# Antibody Fv variants against ribosomal protein uL10

The target is bacterial large ribosomal subunit protein uL10: MPNKQNISAVAELETKLSLAQAVYLADYAGLTVKEQVKLRQAIQAAGGDMTVAKNSLLKIAMTNQGLDTTKLESDLTGPNITLFAGTDAIAPLKAMVEFAGSNEKELPKLKSGILGKEILSFTQVIQLSKLPSKNELIAKLLGTLVNPARNMVGILVAPMRSLVYAISAIQTKQAKAN

The starting Fv, numbered sequentially along each chain, is: VH: QVQLQESGPGLVKPSETLSLTCTVSGFSLGLSAFHWVRQAPGKGLEWLGVINSFGSTYYNTPFTSRLTISVDTSKNQFSLKLSSVTAADTAVYYCARYDEPGNFHWGQGTLVTVSS VL: EIVLTQSPDFQSVTPKEKVTITCRASQSVGGNLHWYQQKPDQSPKLLIKHASILVSGIPSRFSGSGSGTDFTLTINSLEAEDAATYYCQQYTRFTSTFGQGTKLEIK

This is the structural model for those sequences.
């Protein structure tokens, strides 16, 4: 029988997975507690949630949520942080990449991820981090035009469709190159 | 603390589009997913579909051709549209919110009758 | 599609007795199964989440167990107000399904 702490931890991870638009894995080995607090604050400010979870429990939660973990097996080993991105799939990822670029250790180191139903390779996660975030897109549109309320609804929906198309295009391009 | 209210016409003619709105009030931190569920008179619960707060939708397979779920974040509302209705679509329609603690919060339901 | 099959469909029980309702999934859902109570003309009410976690405010006579494909809701000492229809539900980030329901009546 699994113990109550593991049952509760899996349940919490399942809930986060069910609500997250995107999930990213990263190696955090070498970050001090002080650096981890700063990273967590940067991710939270960008609308993400940073969780340190046992890889075995995360794998169980992903499987229970209908995700195929086969492509993630090698990345579900070693020290991991798990980044859950909800409202904006890009902004928390960008915050983590900027944090890594701003410190001498270049930590955390990105691994694979999940966007919707699709498993993303490291290369795909890096490419995703270069796309405009929802807030960046909204800022560009407001800076050029003042939109009616009806157009604001379209903007909030449109970035998600654009992300799906961009990831599909990257996946097709990578399949052809292999 | 979070309250959901379904609204829309209680009577819809066959072959027309059933249209409902769920208004969310109250405040809850974190992410959510919003479901539509229906219950025909004397029958069990039937899941229709889900939309998250950023617009991703997933539909129950029998409804993929007829069902549209959408969100209007400026009004804290989501909508259900079910096209080409028949008497078999007569049911109580519920909206429900799934939150980060893992709870479902349900609206009170609204009866929609499909009749000439 | 994951199909949930409840048993029994209907049960008439005496107060204070132990009641057991089962839910079988057509494929594994791990612990991702939830139990609801619904009284006539009311919205469903969540009792148990993630197979075994009792929801705050629900009486301790309700409990849930199981994992994978076989799940059980137990009412240890039935009260008159427990007369209702009970549903199991599975939910993933993609889809959800409900069992067909189990109606409990009090003798």
């Amino acid at each position: 029988m699994p113990n109550k702490q593991n049952i509760s931890a899996v349940a919490e991870l399942e809930t986060k997975l069910s609500l997250a638009q995107a999930v990213y894995l990263a190696d955090y080995a070498g970050l001090t507690v002080k650096e981890q607090v700063k990273l967590r604050q940067a991710i939270q400010a960008a609308g993400g949630d940073m969780t340190v979870a046992k890889n075995s429990l995360l794998k169980i939660a992903m499987t229970n949520q209908g995700l195929d973990t086969t492509k993630l097996e090698s990345d579900l080993t070693g020290p991991n942080i798990t980044l859950f991105a909800g409202t904006d799939a890009i902004a928390p990822l960008k915050a983590m990449v900027e944090f890594a670029g701003s410190n001498e250790k270049e930590l955390p180191k990105l691994k694979s991820g999940i966007l919707g139903k699709e498993i993303l390779s490291f290369t795909q996660v890096i490419q995703l981090s270069k796309l405009p975030s929802k807030n960046e897109l909204i800022a560009k549109l407001l800076g050029t035009l003042v939109n009616p309320a009806r157009n604001m609804v379209g903007i909030l929906v449109a970035p998600m469709r654009s992300l799906v198309y961009a990831i599909s295009a990257i996946q097709t391009k990578q399949a052809k190159a292999n | 603390q979070v309250q959901l209210q379904e609204s829309g016409p209680g009577l819809v003619k066959p072959s027309e589009t059933l249209s409902l709105t769920c208004t969310v009030s109250g405040f809850s931190l974190g992410l959510s997913a919003f479901h539509w569920v229906r219950q025909a008179p004397g029958k069990g619960l039937e899941w229709l579909g889900v939309i998250n707060s950023f617009g991703s939708t997933y539909y129950n397979t029998p409804f993929t051709s007829r069902l549209t779920i959408s969100v209007d974040t400026s009004k804290n509302q989501f909508s259900l549209k079910l096209s080409s209705v028949t008497a078999a679509d007569t049911a109580v329609y519920y909206c429900a919110r799934y939150d980060e603690p893992g709870n479902f919060h349900w609206g009170q339901g609204t009866l929609v009758t499909v009749s000439s | 599609e994951i199909v949930l099959t409840q048993s029994p469909d209907f049960q008439s029980v005496t107060p204070k007795e132990k009641v057991t309702i089962t839910c079988r999934a057509s494929q594994s859902v791990g612990g991702n199964l939830h139990w609801y109570q619904q009284k006539p003309d009311q919205s469903p009410k969540l009792l148990i989440k993630h197979a075994s976690i009792l929801v705050s405010g629900i009486p301790s006579r309700f409990s849930g167990s199981g994992s994978g494909t076989d799940f059980t809701l137990t009412i240890n000492s039935l009260e008159a107000e427990d007369a209702a229809t009970y549903y199991c539900q599975q939910y993933t980030r993609f889809t959800s399904t409900f069992g067909q329901g189990t109606k409990l009546e009090i003798k």

Every structure and binding verdict here comes from computation, not measurement.

## 1. Heavy Leu31→Trp

Does heavy Leu31→Trp sacrifice binding strength? Yes, predicted strength falls far below that of the starting design, our reference until a candidate beats it.

Heavy Leu31, in CDR-H1, rests against target Leu19 and Gly86. With tryptophan, the Fv cannot be placed reliably on the target. The double ring may be too bulky for a spot that leucine fits.

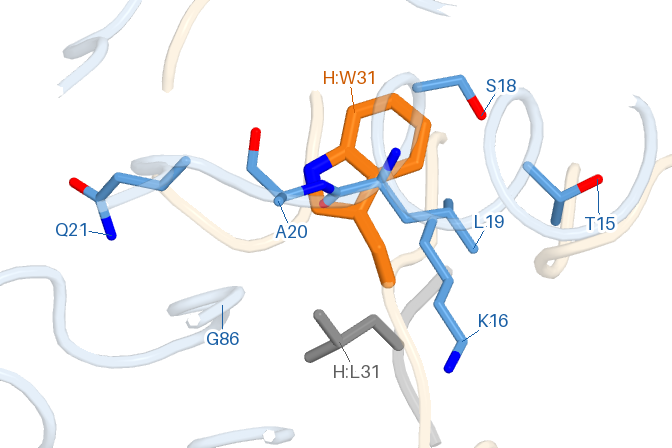
Heavy Leu31→Trp laid onto the reference pose, with the old side chain gray, the new one orange and target residues, including Leu19 and Gly86, blue. Dashes in these pictures mark polar contacts in a single prediction; the text follows the consensus of the predictions, so the two can differ.

## 2. Heavy Ser56→Met/Tyr58→Gln/Glu100→Ser

Is heavy Ser56→Met/Tyr58→Gln/Glu100→Ser expected to enhance or reduce affinity? It is expected to reduce it sharply.

In the reference CDR-H2, Ser56 grazes target Met160 and Tyr58 lies against target Lys117, while Glu100 in CDR-H3 meets target Leu19. The candidate yields no dependable complex. Lost packing is a plausible cause, but no single substitution can be blamed.

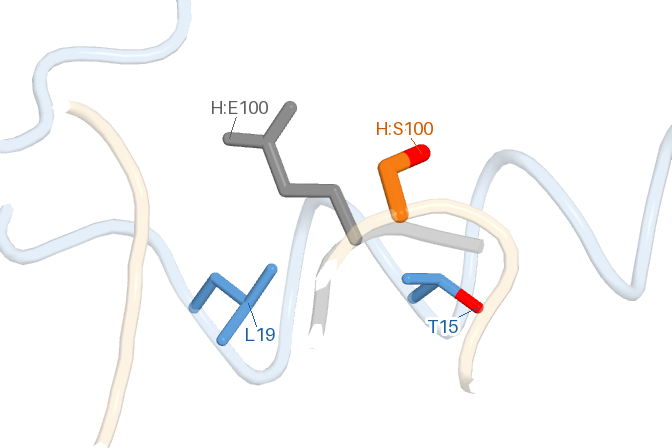
Heavy Glu100→Ser with target Thr15 and Leu19.

## 3. Heavy Ser53→Leu

True or false: heavy Ser53→Leu would outperform the reference in binding the target? False, it is predicted to underperform.

This CDR-H2 serine only brushes target Thr87, and leucine finds no lasting contact. The contacts explain little, though a greasy side chain with nothing to cover may suit the loop poorly.

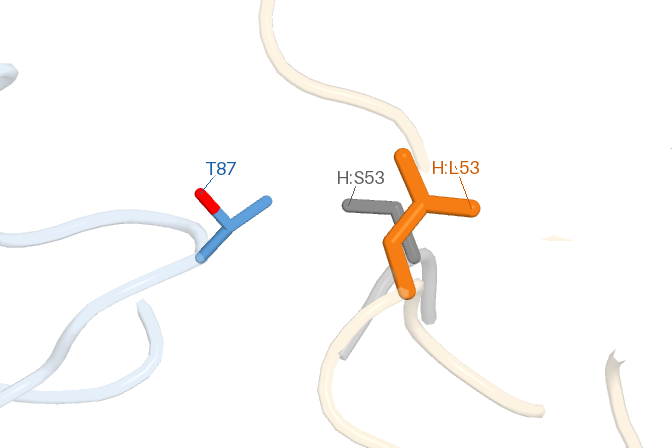
Heavy Ser53→Leu with target Thr87.

## 4. Heavy Asp99→Val and light Ile53→Met/Phe94→His

Should heavy Asp99→Val with light Ile53→Met/Phe94→His keep, gain or lose binding? It is predicted to lose a great deal.

Heavy Asp99 (CDR-H3) skims target Thr15 and Leu19, and light Ile53 (CDR-L2) skims target Ala11. Light Phe94 (CDR-L3) sits more firmly against target Leu67 and Lys117. No credible binding arrangement emerges for the candidate. Polar histidine may cover that patch less well, but the three effects cannot be separated.

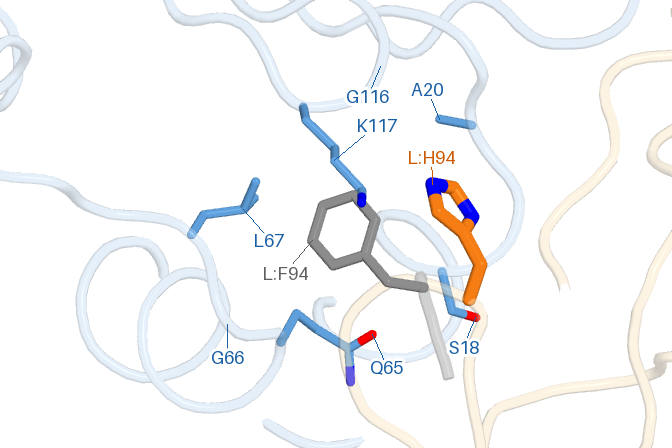
Light Phe94→His laid onto the reference pose, with target Leu67, Gly116 and Lys117.

## 5. Light Val29→Ala

What happens to binding if we go with light Val29→Ala? Very little; predicted binding is roughly unchanged.

Either residue at this CDR-L1 position makes only glancing contact with target Asn64, so trimming the side chain probably removes little of use. The reference keeps valine.

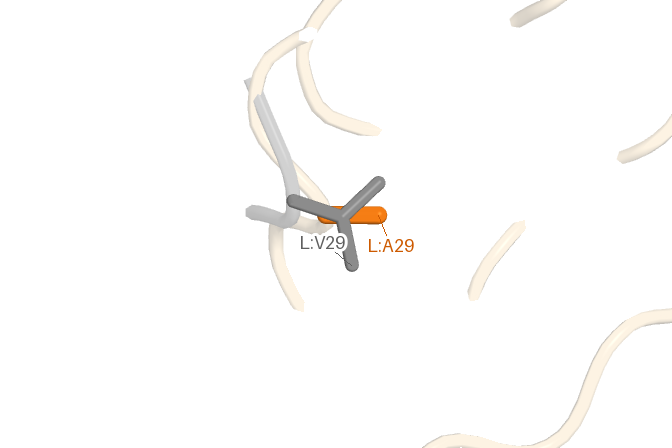
Light Val29→Ala, with no target residue near enough to draw.

## 6. Heavy Asp99→Phe

Would you expect heavy Asp99→Phe to help this binder engage the target? No, it is expected to hinder engagement severely.

Heavy Asp99 hardly reaches target Thr15 and Leu19, yet phenylalanine leaves the complex uncertain. Such faint contacts do not explain the loss. The aspartate may instead help shape CDR-H3.

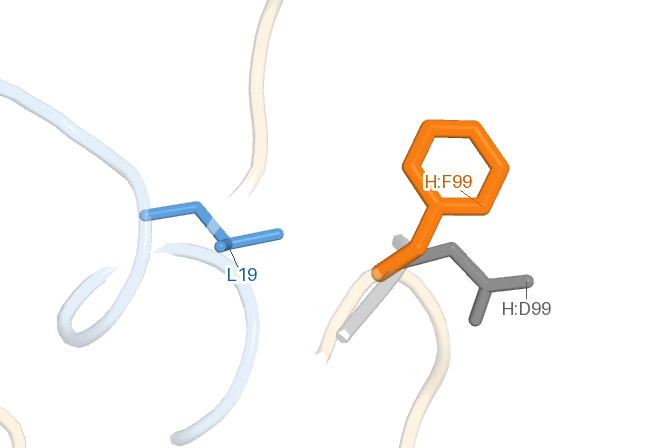
Heavy Asp99→Phe with target Leu19.

## 7. Light Arg93→Ser

Does light Arg93→Ser sacrifice binding strength? Yes, much of the predicted strength is lost.

Light Arg93, in CDR-L3, hydrogen-bonds to the backbone of target Leu17 and Ala20 and leans on target Ser18, while its own backbone bonds to target Gln65. The serine candidate has no trustworthy placement. Arginine carries several hydrogen-bond donors on a long arm, and serine is probably too short to reach the same partners.

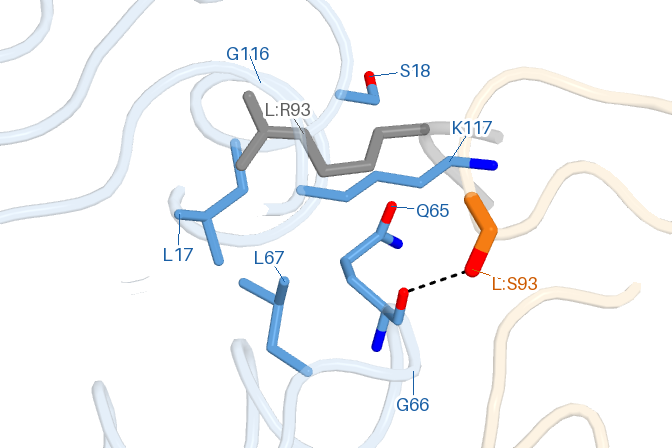
Light Arg93→Ser with target Leu17, Ser18 and Gln65.

## 8. Heavy Asp99→Lys

Is heavy Asp99→Lys expected to be affinity-enhancing or affinity-reducing? It is expected to be strongly reducing.

Reversing this charge near target Thr15 and Leu19 again gives no reliable complex. Since lysine and phenylalanine each fare badly alone, as valine does in company, the loop may need aspartate's small size or negative charge.

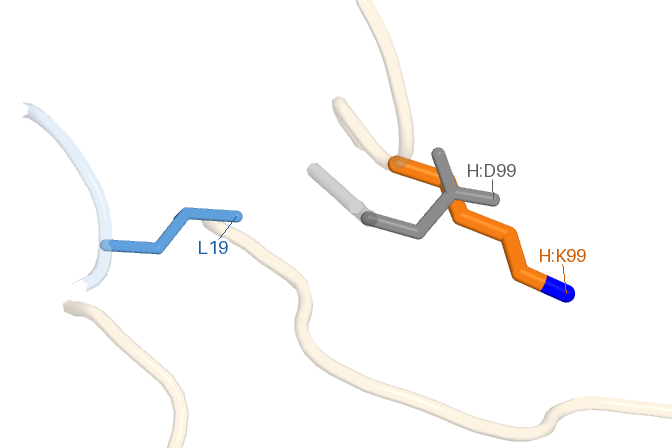
Heavy Asp99→Lys with target Leu19.

## 9. Heavy Glu100→Thr/Gly102→Tyr and light Arg93→Gln

True or false: heavy Glu100→Thr/Gly102→Tyr with light Arg93→Gln would outperform the reference? False, its computed binding is far poorer.

In the reference CDR-H3, Glu100 rests on target Leu19 and Gly102 just reaches target Thr15, while light Arg93 bonds to the target backbone. The candidate's position is too uncertain to assign contacts. Losing arginine could suffice, judging by candidate 7, though the heavy substitutions may also contribute.

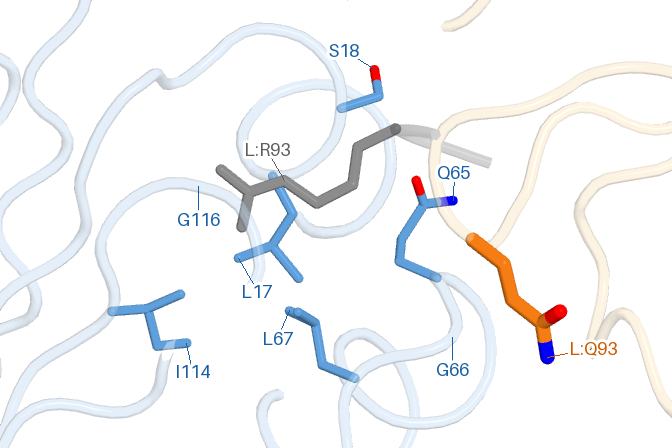
Light Arg93→Gln laid onto the reference pose, with target Leu17, Ser18 and Gln65.

## 10. Heavy Phe54→Arg

Could you tell me whether heavy Phe54→Arg should keep, gain or lose binding? The prediction is a large loss.

This CDR-H2 ring lies against target Gln21, Gly86, Thr87 and Met160. Arginine produces no convincing complex, perhaps because a flexible, charged side chain replaces a flat ring on an uncharged surface. The starting design remains the reference.

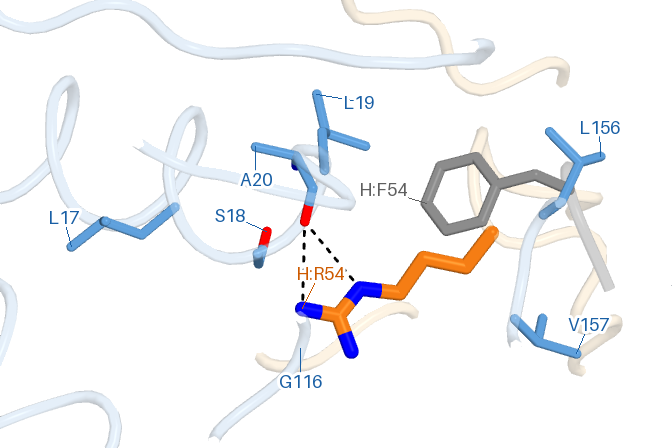
Heavy Phe54→Arg with target Ser18, Leu19 and Ala20.

## 11. Heavy Asn52→Tyr

What happens to binding if we go with heavy Asn52→Tyr? It is predicted to improve, and this candidate becomes the reference.

Asparagine at this CDR-H2 position has no stable contact. Tyrosine hydrogen-bonds to the backbone of target Ser18 and settles against target Leu19, so its greater reach seems to close a gap. Packing also appears elsewhere: light His50 meets target Glu14, light Ile53 meets target Ile7, and light Phe94 meets target Gly116.

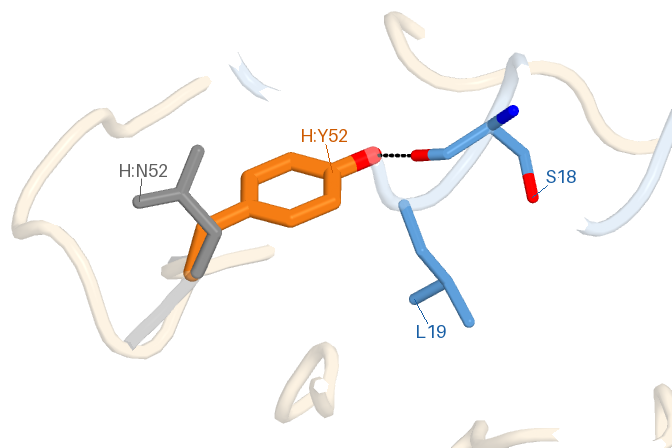
Heavy Asn52→Tyr with target Ser18 and Leu19.

## 12. Heavy Phe54→Tyr

Would you expect heavy Phe54→Tyr to help the binder engage the target? Yes, it is expected to help, and it joins heavy Tyr52 in the reference.

Before the substitution, heavy Phe54 contacts target Ala20 and Gln21. Tyrosine lies against target Gln21 and Thr87 and adds a hydrogen bond to the backbone of target Leu19. Unlike arginine, it preserves the aromatic ring while supplying a donor, which probably accounts for the gain.

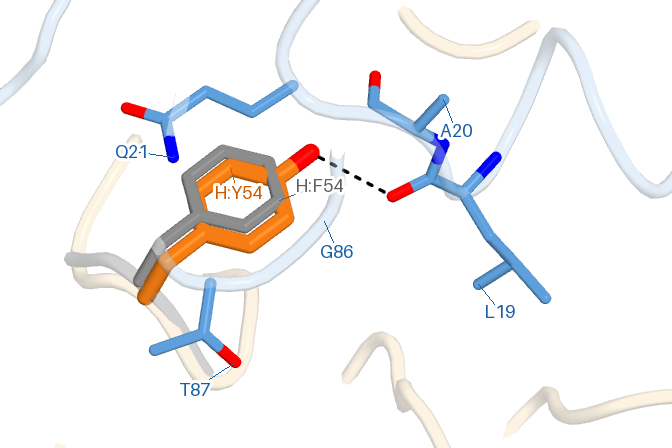
Heavy Phe54→Tyr with target Leu19, Gln21 and Thr87.

## 13. Light Arg93→Phe

Does light Arg93→Phe sacrifice binding strength? Yes, modelled strength drops steeply.

Phenylalanine rests against target Gln65, Gly66 and Lys117 but lacks the arginine residue's hydrogen bonds to target Ala20 and Gln65. Heavy Tyr52 and Tyr54 lose their bonds to the target backbone, light Phe94 leaves target Leu67, and heavy Glu100 approaches the like-charged target Asp49. New contacts, from heavy Tyr54 to target Gly86 and light Asn32 to target Gln65, do not compensate. The arginine may therefore help position both chains.

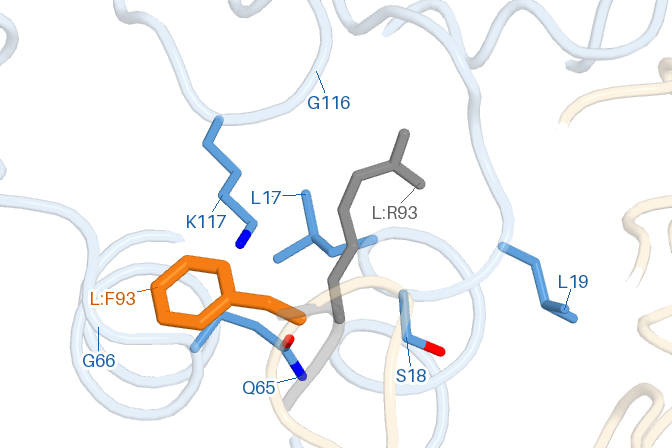
Light Arg93→Phe with target Ser18, Gln65, Gly66 and Lys117.

## 14. Heavy Tyr58→Asp/Pro101→Lys and light Val29→Tyr

Is heavy Tyr58→Asp/Pro101→Lys with light Val29→Tyr expected to enhance or reduce affinity? It is expected to enhance it, and all three substitutions enter the reference.

Heavy Tyr58 by now only grazes target Gly116 and Lys117, whereas aspartate forms a salt bridge with that lysine. Heavy Lys101 in CDR-H3, like proline, brushes target Thr15. Light Tyr29 skims target Gly66 as well as Asn64, and heavy Glu100 regains packing against target Leu19. The charge pair is the most obvious explanation, but no candidate isolates it.

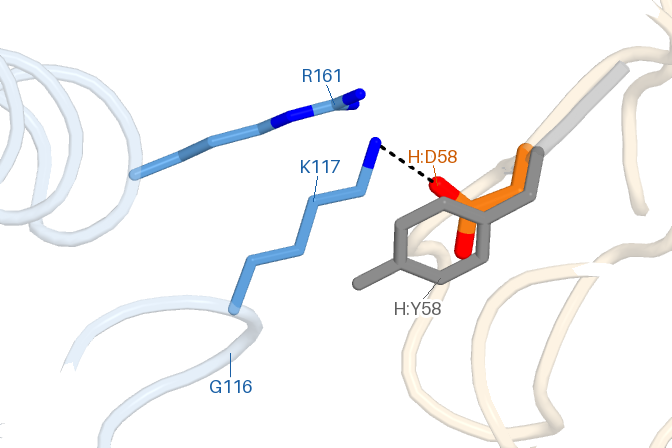
Heavy Tyr58→Asp with target Gly116, Lys117 and Arg161.

## 15. Heavy Leu31→Asn/Phe104→Trp and light Tyr29→Val

True or false: heavy Leu31→Asn/Phe104→Trp with light Tyr29→Val would outperform the reference? False, it is predicted to bind less well.

Heavy Asn31 keeps contact with target Gly86 but loses target Leu19. Neither ring at heavy 104, in CDR-H3, engages steadily, and light Val29 no longer grazes target Gly66. Heavy Tyr54 parts from target Thr87 and light His50 from target Glu14, although light Asn32 gains a hydrogen bond to target Gln65. Uncovering the hydrophobic target Leu19 may matter, but the cause could be shared.

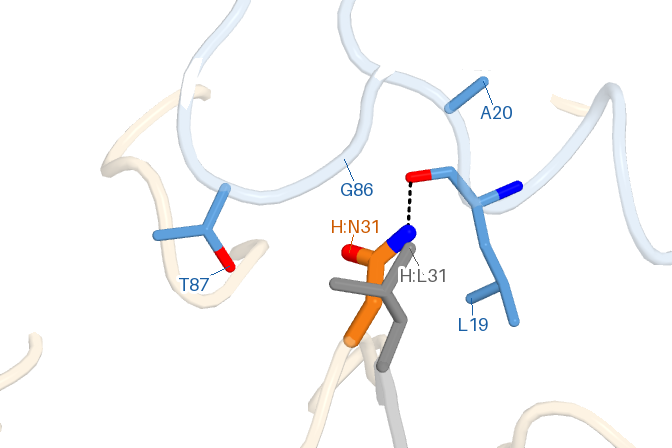
Heavy Leu31→Asn with target Leu19, Gly86 and Thr87.

## 16. Heavy Thr57→Tyr/Tyr98→Asn and light Arg93→Leu

Is heavy Thr57→Tyr/Tyr98→Asn with light Arg93→Leu likely to keep, gain or lose binding? It is predicted to lose binding, so the reference stands.

Heavy 57, in CDR-H2, has no persistent contact either way. Heavy Tyr98, in CDR-H3, hydrogen-bonds to target Thr15 and covers it and target Leu19, whereas asparagine merely skims target Ser18 and Leu19. Light Leu93 nestles against target Ser18, Gln65 and Leu67 and bonds through its backbone to target Gln65 and Lys117, but lacks arginine's bonds to target Ala20 and Gly116. Losses at either site could explain the decline.

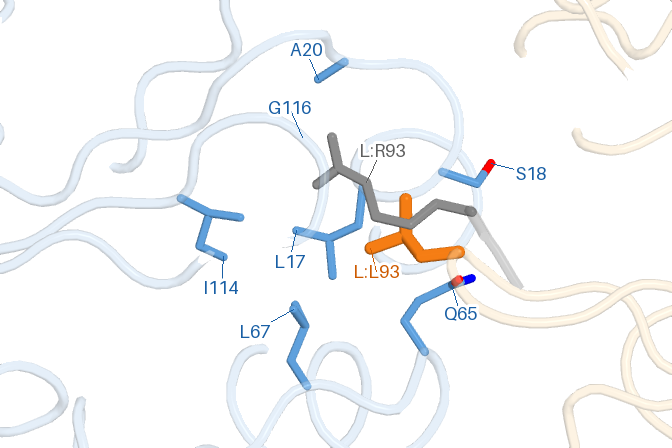
Light Arg93→Leu with target Ser18, Ala20, Gln65 and Leu67.

## Which design comes out best?

Candidate 14 does, with predicted binding far better than the start and a confidently modelled interface. It carries heavy Asn52→Tyr/Phe54→Tyr/Tyr58→Asp/Pro101→Lys and light Val29→Tyr.

Its sequence is: VH: QVQLQESGPGLVKPSETLSLTCTVSGFSLGLSAFHWVRQAPGKGLEWLGVIYSYGSTDYNTPFTSRLTISVDTSKNQFSLKLSSVTAADTAVYYCARYDEKGNFHWGQGTLVTVSS VL: EIVLTQSPDFQSVTPKEKVTITCRASQSYGGNLHWYQQKPDQSPKLLIKHASILVSGIPSRFSGSGSGTDFTLTINSLEAEDAATYYCQQYTRFTSTFGQGTKLEIK

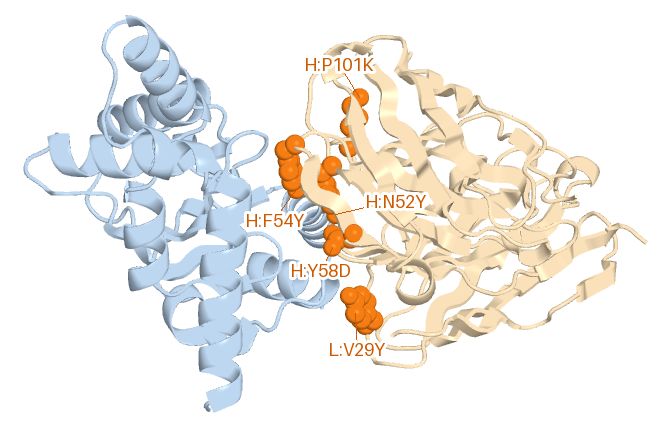
The whole final complex, with the target pale blue, the binder pale orange and side chains that differ from the start as orange spheres.

## What does this target want from a binder?

The predictions favor packing around target Leu19, supplied by heavy Leu31, Tyr98 and Glu100, together with hydrogen bonds to the nearby target backbone. Tyrosines at heavy 52 and 54 each help as single substitutions, although Tyr52 is not among the final design's main contacts.

On the light chain, they favor arginine at 93 to reach the target backbone, with Phe94 against target Leu67 and Lys117, and His50 and Ile53 along the target helix bearing Ile7, Ala11 and Glu14. An acid at heavy 58 appears to suit target Lys117, though that evidence comes from a combined change. Light 29 tolerates different sizes.

They argue against replacing light Arg93 or heavy Asp99, however slight the aspartate's contacts look, and against tryptophan at heavy 31, leucine at heavy 53 or arginine at heavy 54.